Mutating a minibinder against a bacterial acyltransferase

Target acyltransferase: MRASFLGVKLDSSAKVSLWADIKYAAYIGDAVIGKDVSMGKGSYVNSGCIFSAKIGEYCSIAYNVLIGPTEHDISAISMSPNSPILKELNQSADLNLPCPIIEDEVWIGANVVVLRGVTIGKGSVVAAGAVVTKNIPPMEIWGGIPAKKIKARIITCLDVYK

Starting binder: MKFIVSKGEFDLLVSKEGDRVTIRLKSKDGRAKLIIETDKEDFVQAVKSGRASNLSDDPDLLEAFEEAAERL

Predicted structure:
Amino acid sequence: MRASFLGVKLDSSAKVSLWADIKYAAYIGDAVIGKDVSMGKGSYVNSGCIFSAKIGEYCSIAYNVLIGPTEHDISAISMSPNSPILKELNQSADLNLPCPIIEDEVWIGANVVVLRGVTIGKGSVVAAGAVVTKNIPPMEIWGGIPAKKIKARIITCLDVYK
Amino acid sequence: MKFIVSKGEFDLLVSKEGDRVTIRLKSKDGRAKLIIETDKEDFVQAVKSGRASNLSDDPDLLEAFEEAAERL
């Protein structure tokens, strides 16, 4: 038995770093999981690349996502890390932002890009095709390029008890 | 360089080209599969640091990763 519980289900094409903490994830699909990734209990990803992220519990991450890619610093004198001018000036083309934080119960739609340095608040939804460039408060639905608030997420608890 | 490590229900198909290592994990029932692509030093360090437990607590799988790291 893989682990006493063996919760994580892996697609045959999953490419996973041993540094990533995915033991309690529900499912890893056709995805690349980088070394700076953690996925909480019950979270899954269908496909895409998660280069870096702290992902909470029970997140639904859909298809062809791109989460936490490396970025270049637009204030650097060159956008190419291979440019000799950067070495001459002892500069880096890299922008070192912390990994994105995806809190519990978040739904990330297909073809979403999540940049580094952002937090997506608990229970929020990112519509398919969005590019998240700034923090998303809890319980909101955001979409577009760059992503903007569409509306608050409304839950009617009375439907559950009726 | 290519070799296979088999422990319990798991096979690790290990290949190395230059500094790059590919580990293809397969269960014998065909239900568990994954690919690890990294450089040799990163893989060996991850295994020595106990990071294979990030995938599973299965002792055969952990032993398979340890043997793969030793042979690389």

All structures and binding outcomes here are computed predictions, and none has been checked by experiment.

The starting binder, our first baseline, has no reliably modelled position on the target, so its helix 1 residues D42 and A46 have no known partners. Does the D42I, A46I mutant gain or lose predicted affinity? It loses affinity in the model and is set aside. It too lacks a reliable position, so contacts cannot explain the loss.

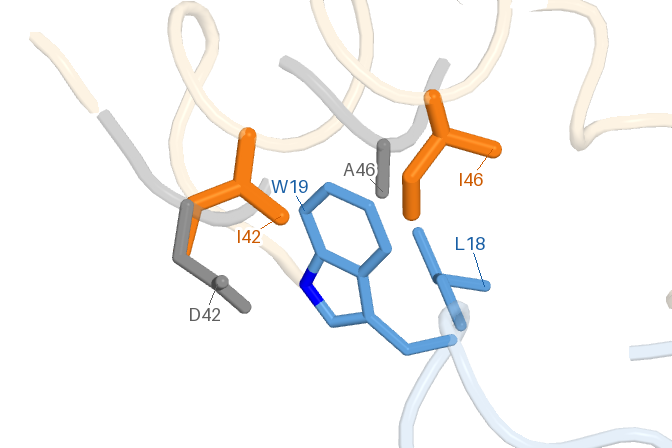
Binder mutations D42I and A46I near target L18 and W19, with old side chains gray, new ones orange and target residues blue. Here and below, any dashes link polar atoms that lie close in one sampled model; some don't hold up in repeat predictions, and the text doesn't count them.

The binder's loop residue E9 also has no assignable contacts. What is the likely effect of E9V? Likely no real change. Removing the charge leaves the placement uncertain, and the baseline stays.

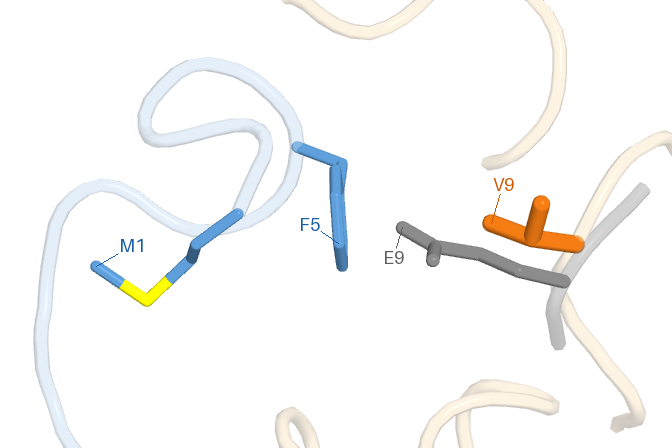
E9V near target M1 and F5.

Binder L34, in a loop, and S49, in helix 1, likewise lack defined partners. What do L34P and S49E together do to binding? Predicted binding becomes stronger, and this mutant becomes the baseline. The binder now docks convincingly, with P34 grazing target S12 and A14, and E49 resting against target W19. Proline may stiffen the loop while glutamate's longer chain reaches the tryptophan ring, but their contributions cannot be separated.

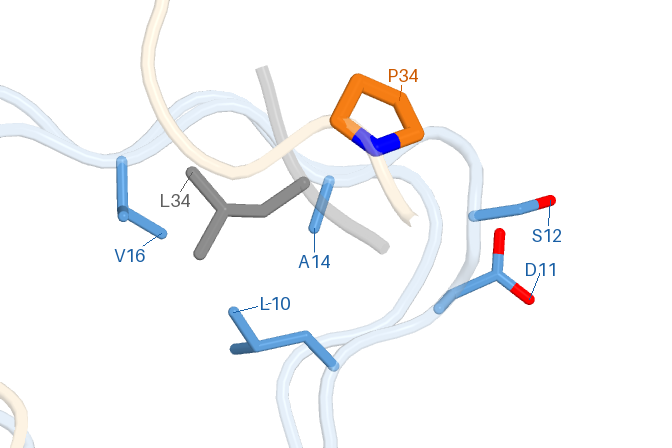
L34P beside target L10, D11, S12, A14 and V16.

Binder L25, in strand 3, lies against target F5 and L6. If L25Y is introduced, is binding predicted to drop? Yes, sharply. The model no longer settles on a binding arrangement, perhaps because this hydrophobic spot suits leucine better than a bulky ring with a polar tip.

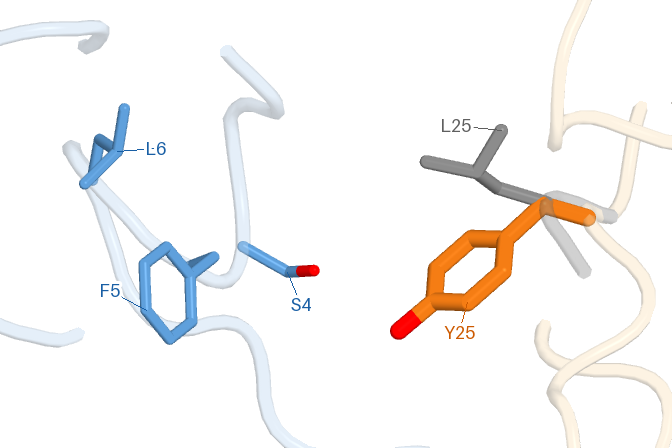
L25Y beside target S4, F5 and L6.

Binder D42 now hydrogen-bonds to target W19 and forms a salt bridge with target K35. Is there any binding benefit from D42E? None: it is a large predicted liability, and the docking becomes uncertain. The charge is preserved, so the extra carbon probably puts the carboxylate out of register with its partners.

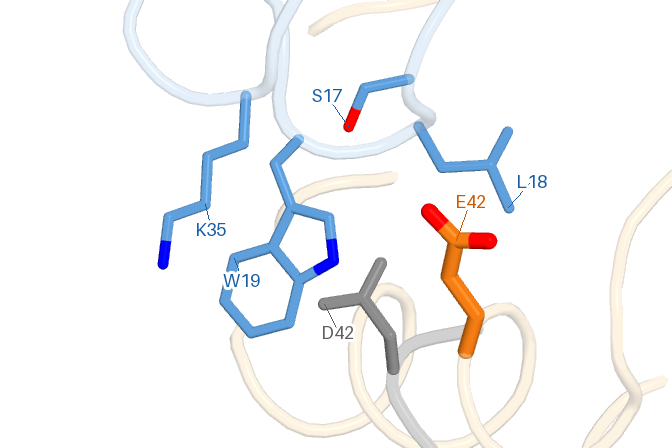
D42E with target S17, L18, W19 and K35.

Binder I36, in strand 4, contacts target V16 and L18, while loop residue D58 has no lasting contact. Does the I36L, D58E mutant gain or lose affinity? It is predicted to lose a great deal, and cannot be placed reliably. Isoleucine's branching near the backbone favors strands and may fit these partners better, but either mutation could be responsible.

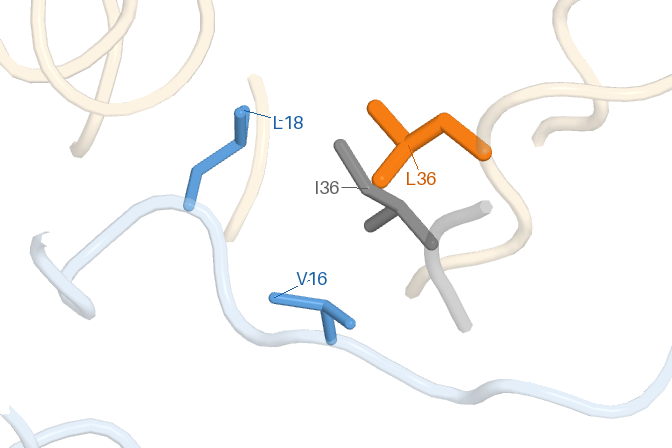
I36L beside target V16 and L18.

Binder D42 still pairs with target W19 and K35. What is the likely effect of D42K? Likely a large loss in binding, with no dependable docking. Lysine cannot accept the hydrogen bond and would repel K35. Since glutamate also fares badly, the site seems to need both negative charge and short reach.

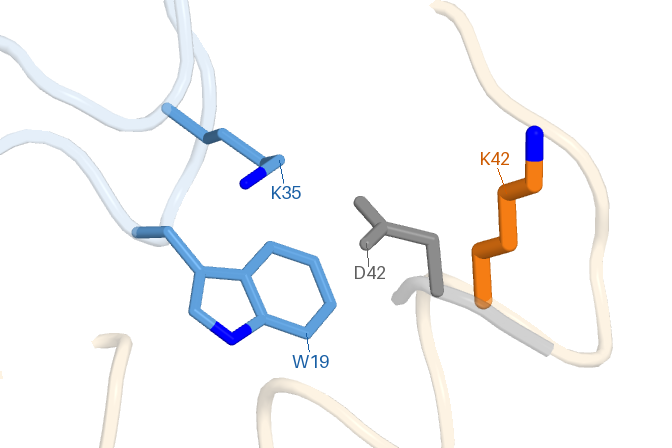
D42K with target W19 and K35.

Binder L55, in helix 2, nestles against target L18 and I22. What consequence does L55A have? Modelled binding becomes much weaker, and the binder's position turns uncertain. Alanine is probably too small to fill the hydrophobic space that leucine fits.

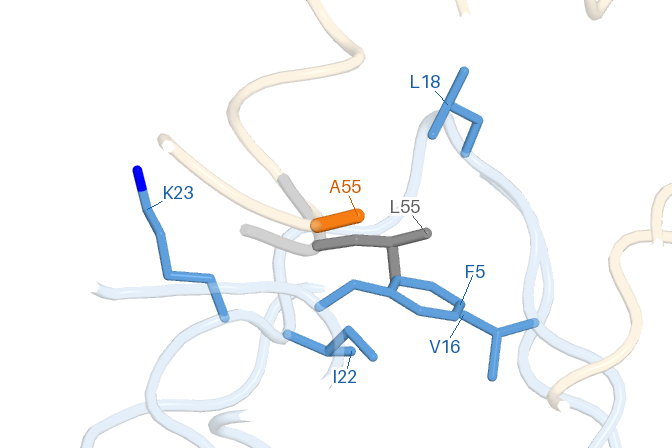
L55A with target F5, V16, L18, I22 and K23.

Suppose binder L25, still against target F5 and L6, is changed by L25E. Is binding predicted to drop? Yes, steeply, and no clear arrangement emerges. A charge is costly among nonpolar neighbors. As with tyrosine, the harm could be to the interface or to the binder's own fold.

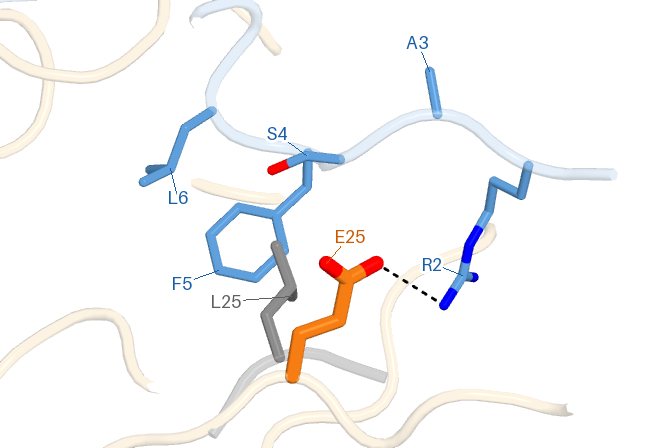
L25E near target R2, A3, S4, F5 and L6.

The binder's D58 has no persistent partner on the target. Does D58L bring any binding benefit? No, it is a major predicted liability, leaving the docking unresolved. Target contacts do not explain this. Aspartate may shape the binder's loop, which would also fit the result with D58E.

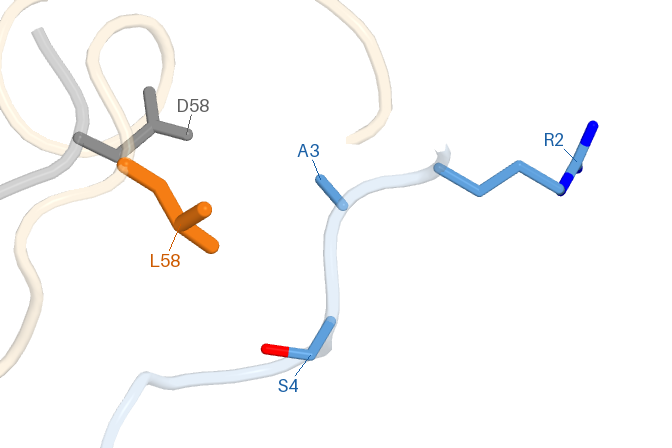
D58L near target R2, A3 and S4.

Binder A32 sits in a loop without consistently touching the target. Does the A32L mutant gain or lose affinity? It gains a great deal of predicted affinity and becomes the baseline. L32 packs against target V8 and L10. Binder R31 and K33 gain backbone hydrogen bonds with target L10, and R31 also bonds to the backbone of target G7. Meanwhile, binder F10 leaves target F5, and binder L25 leaves both F5 and L6. The leucine seems to anchor the target's loop in an arrangement that lets the backbones pair.

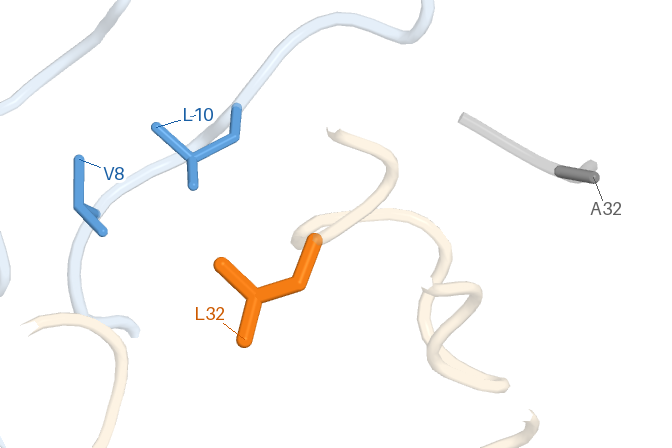
A32L with target V8 and L10, the old binder laid onto the new pose.

Next door, binder K33 makes its backbone bond to target L10 and touches target S12. What is the likely effect of K33N? Likely a gain in binding, and the mutation joins the baseline. N33 keeps both contacts, while binder I35 stops packing against target K15, so the contacts offer no explanation. Asparagine may simply suit the loop's backbone shape.

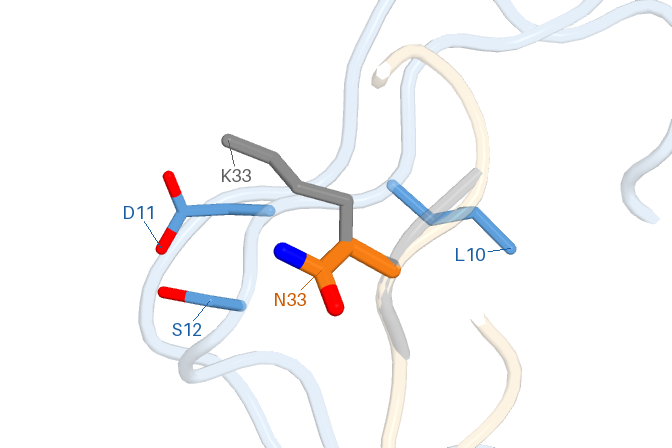
K33N beside target L10, D11 and S12.

Binder S53, in helix 2, hydrogen-bonds through its backbone to target K23. How does S53Y affect binding? It becomes weaker in the prediction. The bond survives, but the ring finds no new partner, and binder I36 loses touch with target V16. The added bulk may nudge the interface out of alignment.

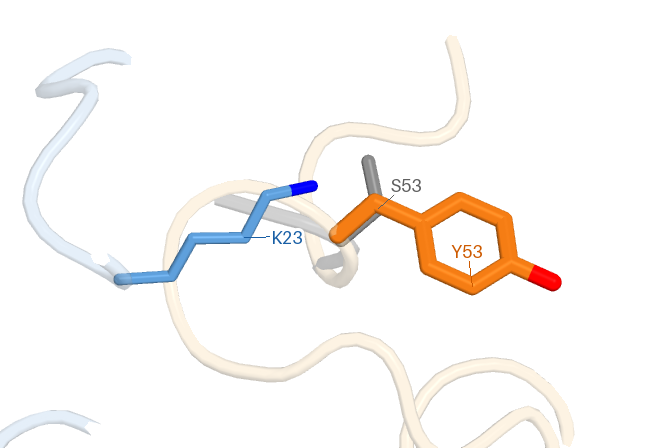
S53Y beside target K23.

The binder's loop residue R31 leans on target L6 and hydrogen-bonds to the backbones of target G7 and L10. Assume R31D is introduced: is binding predicted to drop? Yes, by a wide margin. D31 holds no lasting contact. Binder L32 loses target V8, and the bonds from binder N33 to target L10 and binder R24 to target S12 disappear. Binder F10 returns to target F5, and binder L25 and L55 meet target L6, without making up the loss. Arginine's long, hydrogen-donating side chain probably secures the target's loop in a way aspartate cannot.

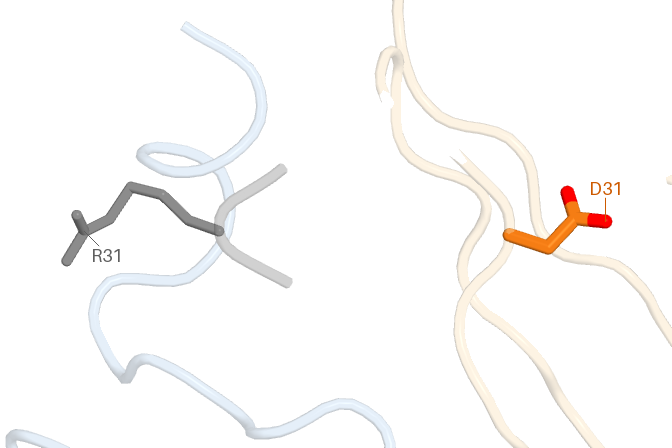
R31D, with the old binder laid onto the new pose.

Binder Q45, in helix 1, rests on target W19. Is there any binding benefit from Q45F? The prediction shows neither benefit nor harm, so Q45 stays. F45 touches the same tryptophan, suggesting that an aromatic ring adds little here.

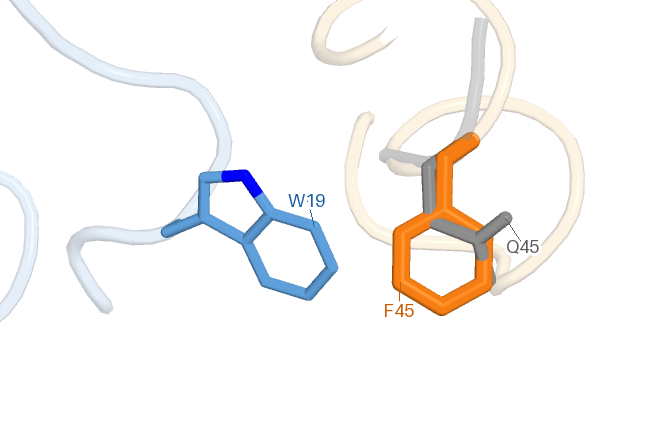
Q45F beside target W19.

Binder V47, in helix 1, only brushes target L18, while binder L55 packs against target L18 and I22. Does the V47I, L55Y mutant gain or lose affinity? It suffers a large predicted loss. I47 still just brushes L18. Y55 keeps L18, gives up I22, reaches target L10 and V16, and hydrogen-bonds to V16's backbone. Binder N54 gains a bond to the backbone of target A20. However, binder P34 and I36 both lose V16, and binder D42 loses its salt bridge to target K35. The tyrosine may wedge these partners apart, though V47I could share the blame.

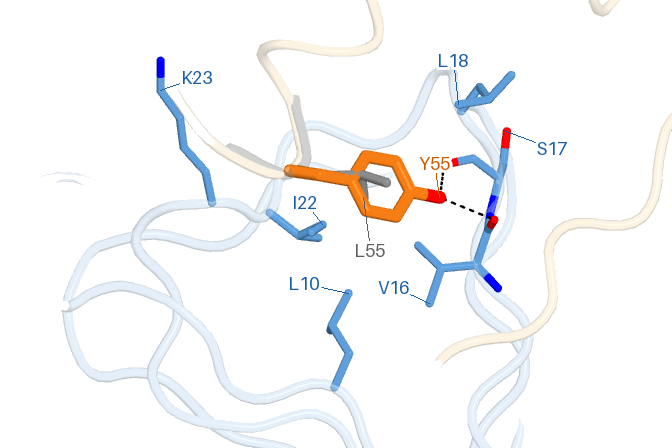
L55Y with target L10, V16, S17, L18, I22 and K23.

The best design overall carries A32L, K33N, L34P and S49E. It has a confidently modelled interface and is predicted to bind far better than the start.

Final binder: MKFIVSKGEFDLLVSKEGDRVTIRLKSKDGRLNPIIETDKEDFVQAVKEGRASNLSDDPDLLEAFEEAAERL

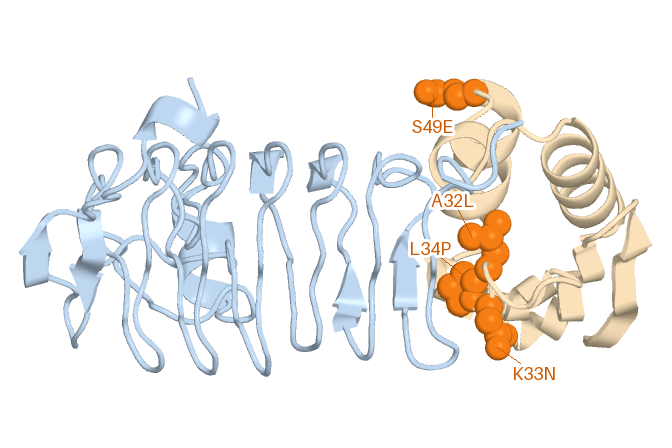
The final complex, with the target pale blue, the binder pale orange and the side chains that differ from the start as orange spheres.

The predictions favor a binder that combines backbone pairing with well-fitted hydrophobic side chains. Along target L6 to V16, they favor arginine at binder position 31, leucine at 32 against target V8 and L10, and asparagine over lysine at 33. Binder P34 adds packing, and binder I35 pairs with the backbones of target A14 and V16.

Target L18 is covered by binder I36, F43, A46, R51, L55 and F65, and position 55 appears to need a medium-sized aliphatic side chain. Target W19 is flanked by binder Q45, A46, E49 and R51, and is best served by aspartate at binder 42, which also pairs with target K35. Binder N54 hydrogen-bonds along the backbone of target L18, W19, I22 and K23, while binder D57 supplies a negative charge for K23.

The predictions argue against lengthening or reversing the charge of binder D42, making 31 acidic, shrinking 55, or putting tyrosine at 53 and probably 55. They also favor keeping binder L25 and D58, although both were tested before A32L and neither touches the target in the final model.